Mutating a minibinder against a HAD-superfamily hydrolase

The target is a Bacillaceae HAD-superfamily hydrolase (subfamily IA, variant 3), possibly a single domain of it: MEVTIGSESYQAEGLLFDKDGTIIDFYSLWGQWGHDIIQDIYKKLNQDIYFHPHQMSQFIGLDIPGNTWDPKGPLAISGTNELMTILTLYLYQKQIPWNDAYTYVTDSFEKINANLNWSDFIKPIEGIQEFMKHAHQSGLKIAVVTSDSTSEANKHLDILGLKQYIDCVIGHDLVERGKPFHDMADLACCELGIDNQQALMFGDSNSDMQLVKNADMKAGIGVSAQKNSTHLEDANLIIQNYRNCYI

The starting design is a helical minibinder of 71 residues: SDEDRDFLRRAEEIAEFLRSDEAKSPEGREEARRSIGELLRAGLTDEQYAIIAALYRQWRQVMREAAAAEQ

A model of the two together, with the target as the first chain:
């Protein structure tokens, strides 16, 4: 089938999507989450130190005034434990003893996470619902391949109402090796009943584009809601949203 | 539930098939993969997703053994 993506067209039988930053707006989920954590830490420390929330957020690659993030930075790439350590180090450098700094940081992570409502944070990237709907109606096979667990990914996709269009969801728990290894794409394409060379991959990270190469897929479509897309230089094409994607 | 009991029965049948000589053939390996994929759907519990992950690990082991034998 011919799939039009911006100014380009591809012959494909399947579409593979990353989840975070590709289907789900990254900032609305992880940017806002990071912002809320830093603001909670700031409230706890309001008068005790010379504290700059903007400096603290930049240590994890988050630009709060700009509502942007560094796609190569810790917020986008690292796990929660690494983020806690980075923020603890920032407070330590501000003369807070390590044990106290760690407690301030971990308490704020626990507080924000305990009050987390996925519906408040999970927003679709513009045009994704219509694009998946039309692709599904046209007979294209659709898979999600994500570094998240299969269970969590399904919960997020349910919130967006996208599960009805998706033929399979492959989380990190279903394969031996995650991205950029070929394992996820191989399993997804097998489950879709297509060859890897009949599949387009949509992703917002360099590991997604490397997956395309390692699995010998048709093409990699980089998705970057921000103007900075230097992390996606291996993509065949880069889009900011799905408004000009159709079958 | 009846659906959960059916899931477990089907998962046990797939695991048993993967241990059989029939699963060693290319056709058997593909049938096992397809059967696992039929269990994989929305609305599963965390325990059921863990069972599916285990079935794919078992299937991958059969695939690795078949690849080694073909050398």
């Amino acid at each position: 089938m011919e799939v039009t993506i911006g100014s380009e067209s591809y012959q494909a039988e399947g579409l593979l999507f990353d989840k975070d930053g590709t289907i789900i707006d990254f900032y609305s989920l992880w940017g806002q989450w990071g912002h809320d954590i830093i603001q909670d830490i700031y409230k706890k420390l309001n008068q005790d130190i010379y504290f700059h929330p903007h400096q603290m957020s930049q240590f994890i690659g988050l630009d709060i005034p700009g509502n942007t993030w560094d796609p190569k930075g810790p917020l986008a790439i690292s796990g929660t434990n690494e983020l806690m350590t980075i923020l603890t180090l920032y407070l330590y450098q501000k003369q807070i003893p390590w044990n106290d700094a760690y407690t301030y940081v971990t308490d704020s992570f626990e507080k924000i996470n305990a009050n987390l409502n996925w519906s408040d944070f999970i927003k679709p990237i513009e045009g994704i619902q219509e694009f998946m709907k039309h692709a599904h109606q046209s007979g294209l096979k659709i898979a999600v391949v994500t570094s998240d667990s299969t269970s969590e990914a399904n919960k997020h996709l349910d919130i967006l109402g996208l599960k009805q269009y998706i033929d399979c969801v492959i989380g990190h728990d279903l394969v031996e090796r995650g991205k950029p290894f070929h394992d996820m794409a191989d399993l997804a394409c097998c489950e879709l009943g297509i060859d890897n060379q009949q599949a387009l991959m949509f992703g917002d990270s360099n590991s997604d584009m490397q997956l395309v190469k390692n699995a010998d897929m048709k093409a990699g479509i980089g998705v970057s809601a921000q103007k900075n897309s230097t992390h996606l230089e291996d993509a065949n094409l880069i889009i900011q949203n799905y408004r000009n994607c159709y079958i | 539930s009846d659906e959960d009991r059916d899931f477990l029965r089907r998962a046990e049948e797939i695991a048993e098939f993967l241990r059989s000589d029939e699963a060693k053939s290319p056709e058997g390996r593909e049938e096992a993969r397809r059967s696992i994929g039929e269990l994989l759907r929305a609305g599963l519990t965390d325990e059921q997703y863990a069972i599916i992950a285990a079935l794919y690990r078992q299937w991958r082991q059969v695939m690795r053994e078949a690849a080694a034998a073909e050398q």

The site on the target includes polar Thr150, Ser151 and Asn154, hydrophobic Leu174 and Leu187, Cys190, and acidic Asp173, Glu176 and Glu191. The binder meets it with its second and third helices, and any residue numbered 71 or below is the binder's. All structures and binding changes here are computed, not measured, and reflect how a model rates each predicted interface. Each mutant is made from the best design so far, the template, and compared with it.

The first mutant combines G37P and R64Q and is predicted to bind far worse. Gly37, in the second helix, only grazes the target's Glu191, while Arg64, in the third, forms a salt bridge with Glu176. Proline tends to disrupt helices and glutamine has no charge, so either could explain why the model finds no convincing complex.

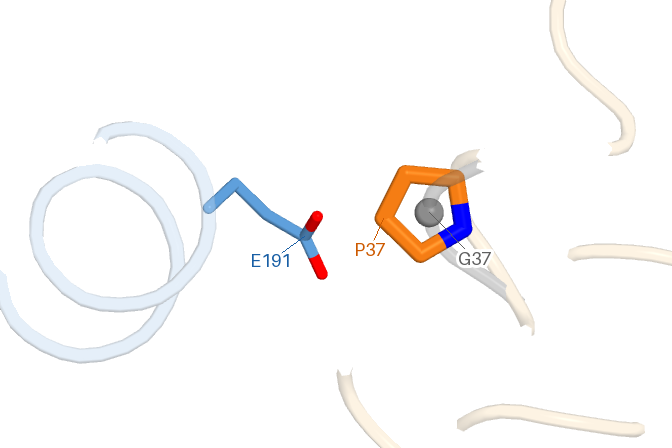
G37P near Glu191, overlaid on the template's pose, with the old side chain gray, the new one orange and target residues blue. Only one of the repeated predictions is pictured each time, with dashes for its possible hydrogen bonds; the text goes by what most predictions agree on, which may be fewer bonds.

D46V, R60S and R64K together bring a large predicted loss. In the template, Asp46 hydrogen bonds to the target's Ser151, and Arg60 hydrogen bonds to the Leu174 backbone while resting against Val175 and Glu176. Valine's side chain cannot hydrogen bond and serine has little reach, though Lys64 keeps its charge. No reliable pose emerges.

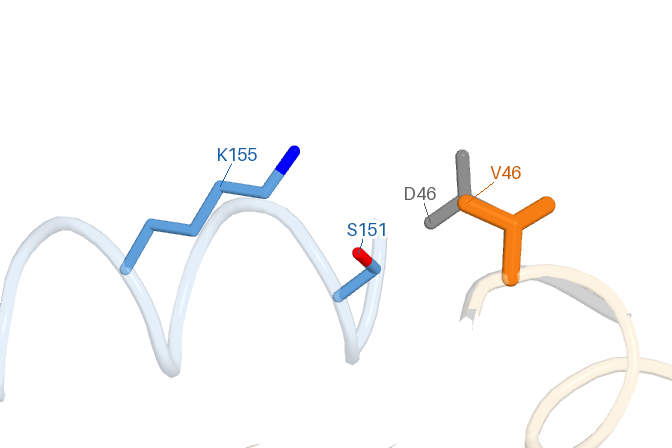
D46V with target Ser151 and Lys155, overlaid on the template's pose.

Next come A42L, Y49W and I52T, predicted to be very damaging. Ala42 has no stable contact, and Ile52 only brushes the target's Leu174. Tyr49, however, lies against Thr150, Ser151 and Asn154 and hydrogen bonds to the last. Tryptophan may be too bulky there, but the mutant's placement is uncertain and its mutations cannot be separated.

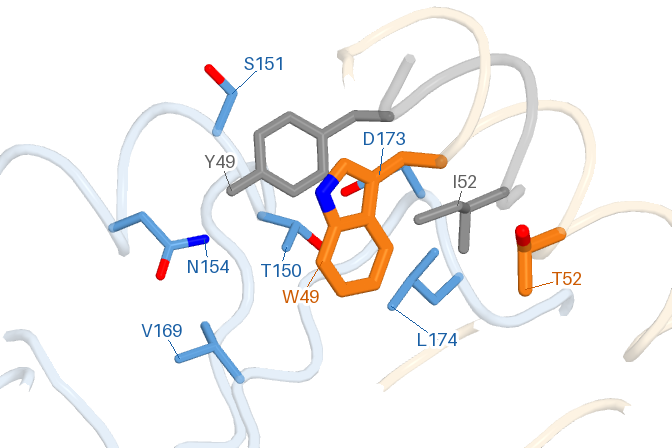
Y49W and I52T among target Thr150, Ser151, Asn154, Val169, Asp173 and Leu174.

R60K alone is predicted to weaken binding sharply, leaving no dependable pose. Lysine keeps the positive charge but lacks arginine's flat guanidinium group, and it may fail to reproduce the hydrogen bond to the target's Leu174 backbone. In this template, charge alone appears not to be enough.

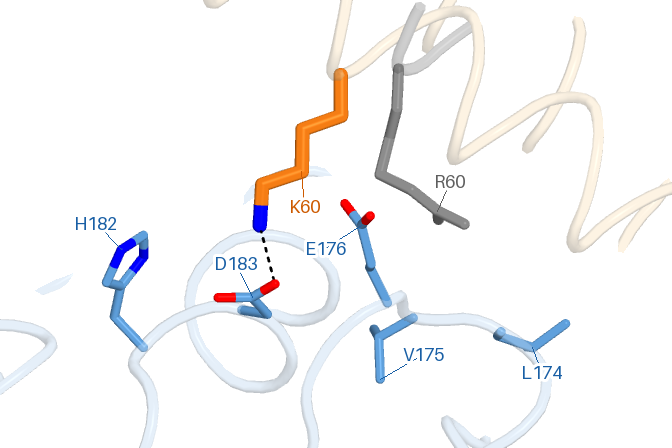
R60K with target Leu174, Val175, Glu176, His182 and Asp183.

With Y56F, the prediction is strongly deleterious. Tyr56, on the third helix, sits against the target's Leu174 and Leu187 and hydrogen bonds to Glu191. Phenylalanine removes only the hydroxyl, yet the model can no longer place the binder with confidence, which suggests that this hydrogen bond is an anchor.

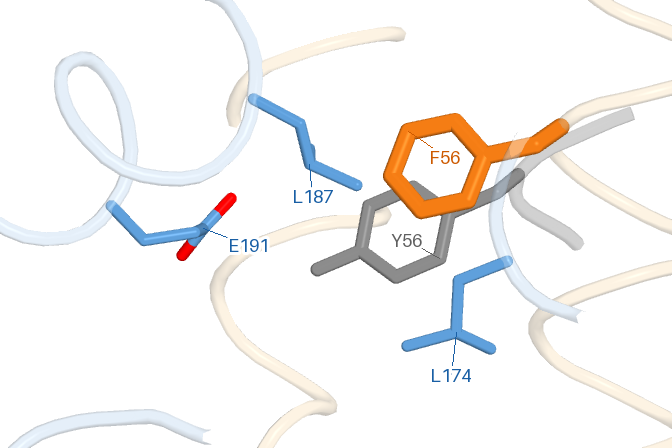
Y56F beside target Leu174, Leu187 and Glu191.

Pairing R33D with R64K gives a steep predicted loss and no trustworthy complex. Arg33, on the second helix, leans on the target's Cys190 and forms a salt bridge with Glu191. Aspartate would turn that attraction into repulsion, a likely cause, although the change at position 64 may contribute.

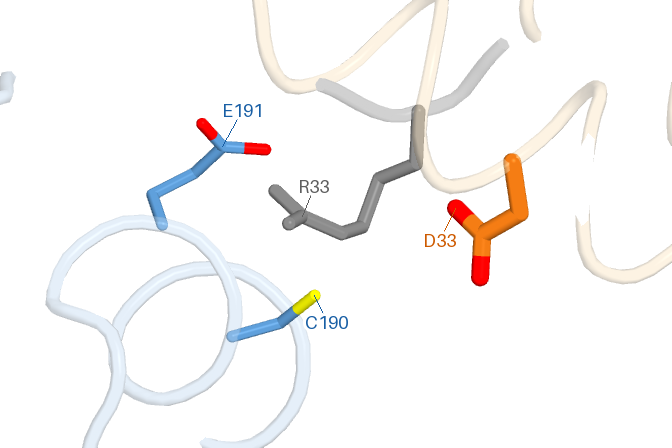
R33D near target Cys190 and Glu191.

R33Y is predicted to bind worse. A tyrosine ring could in principle cover the target's Cys190, but it offers Glu191 no positive charge. The pose is uncertain, so the missing salt bridge is only a plausible explanation.

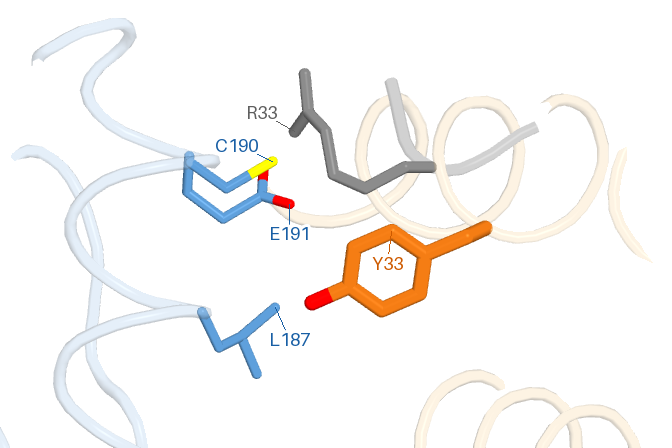
R33Y with target Leu187, Cys190 and Glu191.

Y49N with R60Y is predicted to be highly damaging. Asparagine gives up the ring that covers the target's Thr150 and Ser151, while tyrosine puts a rigid, neutral group where arginine reached the Leu174 backbone. Both ends of the third helix's contact strip change at once, and no clear pose results.

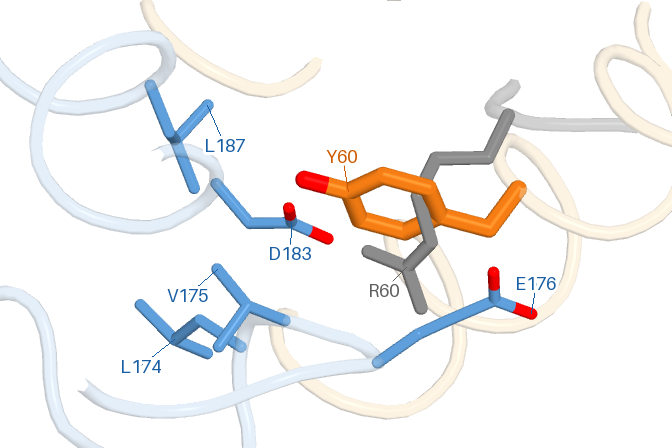
R60Y among target Leu174, Val175, Glu176, Asp183 and Leu187.

D4H and R57K are predicted to strengthen binding greatly, and this mutant becomes the template. Position 4 is in the first helix and position 57 in the third. Neither touches the target consistently before or after, so the contacts do not explain the gain.

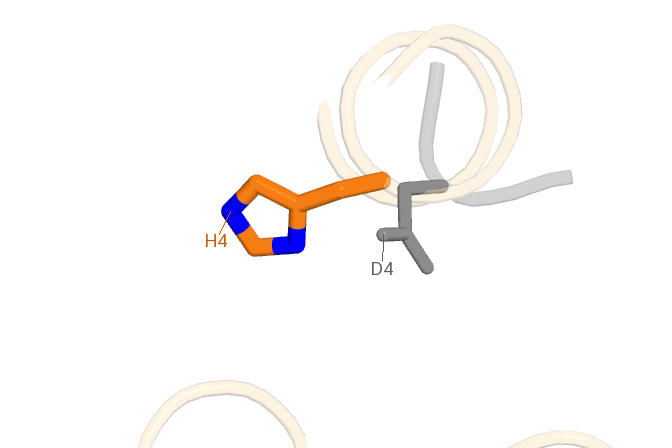
D4H, with no target residue close enough to draw.

The combination of D2E, H4D and A53G is predicted to bind much worse, with no settled pose. Positions 2 and 4 make no stable target contact, while Ala53 lightly touches Asp173 and Leu174. Glycine removes that methyl group and may loosen the third helix, but this mutant also undoes D4H, so the cause is unclear.

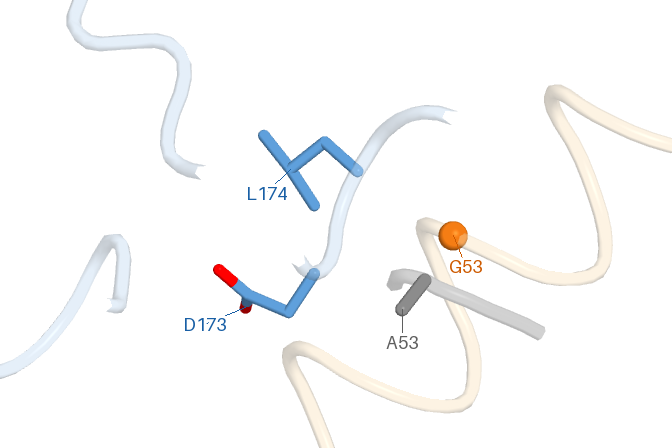
A53G next to target Asp173 and Leu174.

L44E is predicted to be beneficial and is carried forward. It lies in the loop between the binder's second and third helices, where neither leucine nor glutamate holds a target contact. Glutamate may suit a loop open to water, but nothing at the interface accounts for the result.

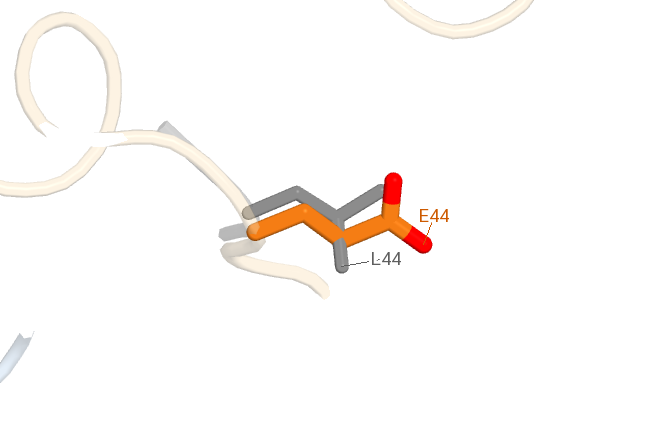
L44E, with no target residue within drawing range.

E3A, Y49F and R60Q yield a predicted gain, and all three enter the template. Position 3 stays out of contact. Phe49 loses the hydrogen bond to the target's Asn154, but still covers Thr150 and Ser151 and now reaches Leu174. Gln60 gives up arginine's contacts with Leu174 and Val175, so Arg60 is dispensable in this background.

Elsewhere, Ile52 and Ala53 settle against Leu174 as Tyr56 leaves it. The salt bridges from Arg41 to Glu191 and Arg64 to Glu176 disappear, and Asp46 comes close to the like-charged Asp173. Better hydrophobic packing around Leu174 may outweigh these costs, though no single mutation can be credited.

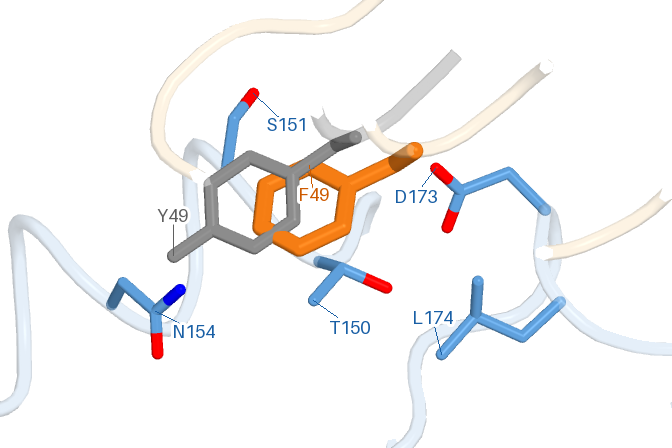
Y49F with target Thr150, Ser151, Asn154, Asp173 and Leu174.

G43A, F49Y and A68R are predicted to be strongly deleterious. Tyr49 regains its hydrogen bond to the target's Asn154 and keeps its packing, and Asp46 is no longer close to Asp173. Position 43 loses its faint touch on Asn154, and position 68 remains out of contact. These changes hardly explain the loss. One possibility is that the binder's loop needs the backbone freedom of Gly43.

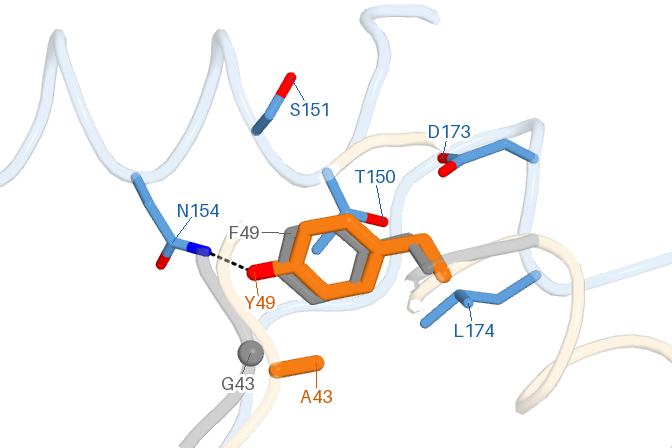
F49Y and G43A near target Thr150, Ser151, Asn154, Asp173 and Leu174.

For R33M with D46N, the predicted loss is large and the pose unresolved. Asparagine should ease the repulsion from the target's Asp173 and could still hydrogen bond to Ser151, but methionine cannot form a salt bridge with Glu191. The earlier results at position 33 make it the likelier cause, without clearing Asn46.

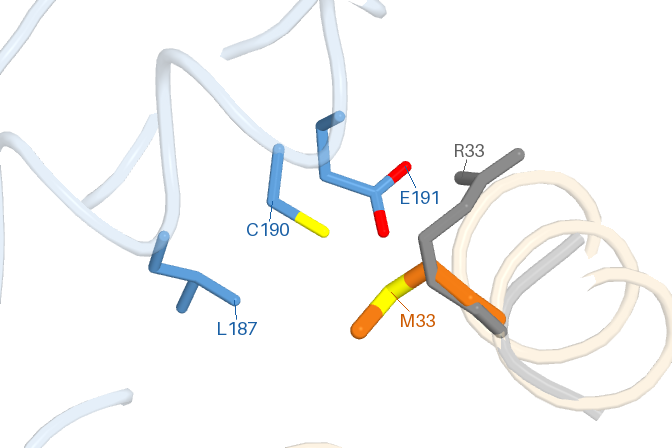
R33M by target Leu187, Cys190 and Glu191, overlaid on the template's pose.

L40F plus D46H is predicted to weaken binding severely. Leu40, on the second helix, nestles against the target's Leu174, and a phenyl ring may crowd that spot. Histidine likewise changes the size and charge of Ser151's partner. Without a credible pose, neither explanation can be checked.

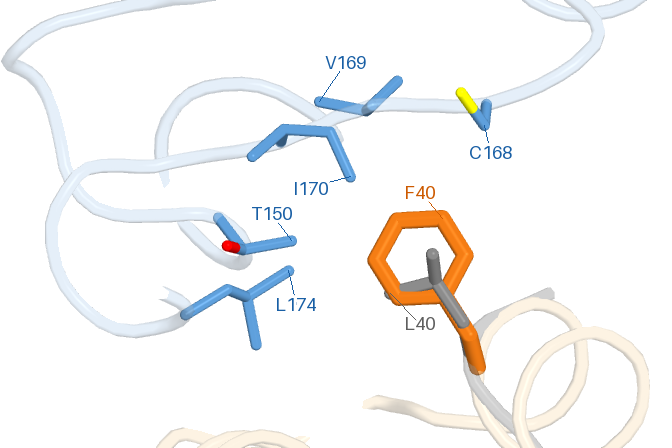
L40F with target Thr150, Cys168, Val169, Ile170 and Leu174, overlaid on the template's pose.

A53Q and Y56L produce a heavy predicted loss. Leu56 still touches the target's Leu187 but loses both the packing and the hydrogen bond with Glu191, echoing Y56F. Gln53 stays against Leu174, while Leu40 and Ile52 lose contact with it, perhaps displaced by the longer side chain. A new hydrogen bond from Arg33 to the Cys190 backbone does not compensate.

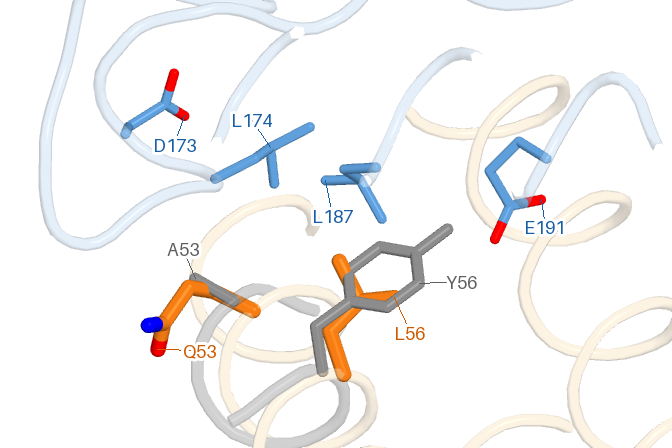
Y56L and A53Q among target Asp173, Leu174, Leu187 and Glu191.

Together, R33M, G37S and I52F are predicted to bind far worse, and the model cannot settle on a complex. Methionine again removes the charge facing the target's Glu191, serine adds a side chain where Gly37 skims that residue, and phenylalanine enlarges a contact with Leu174. Any of these could be responsible.

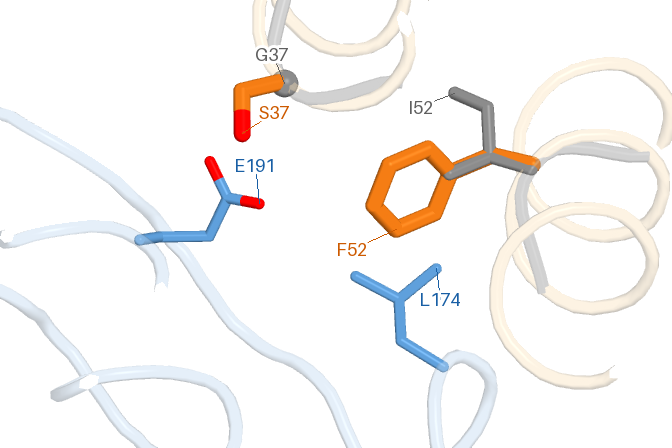
I52F and G37S near target Leu174 and Glu191, overlaid on the template's pose.

R33I on its own is predicted to be very damaging. Isoleucine lies against the target's Cys190 and Glu191, but the salt bridge is gone, the binder shifts, and Asp46 is no longer near Asp173. Packing alone seems unable to replace arginine's charge, an inference that fits every substitution tried here.

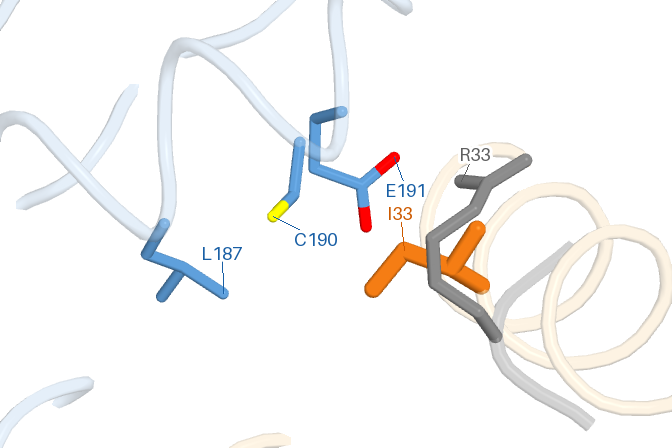
R33I with target Leu187, Cys190 and Glu191.

The best design carries E3A, D4H, L44E, Y49F, R57K and R60Q, and is predicted to bind far better than the starting design: SDAHRDFLRRAEEIAEFLRSDEAKSPEGREEARRSIGELLRAGETDEQFAIIAALYKQWQQVMREAAAAEQ

Its interface is modelled with confidence. Lys57, which had no stable contact when introduced, forms a salt bridge with the target's Glu176 in this complex, and Trp59 rests against Cys190.

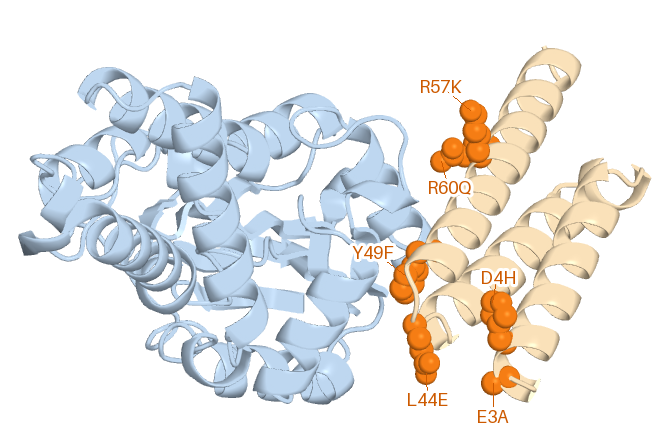
The whole final complex, with the target pale blue, the binder pale orange and side chains that differ from the start as orange spheres.

The predictions favor a binder that holds the target's Glu191 with both the charge of Arg33 and the hydroxyl of Tyr56, while covering neighboring Leu187 and Cys190. Single mutations support this most directly, and they argue against a neutral residue at 33 or a purely hydrophobic one at 56.

The favored design also surrounds the target's Leu174 with Leu40, Phe49, Ile52 and a small Ala53, with Phe49 extending over Thr150 and Ser151. At the edges, Asp46 hydrogen bonds to Ser151 and Lys57 pairs with Glu176. Position 60 depends on context, since lysine fares badly in the starting design while glutamine is accepted in the best one. On the weaker evidence of combined mutations, the predictions discourage bulkier side chains around Leu174, replacing Asp46, Gly37 or Gly43, and putting proline or new glycines into the contacting helices.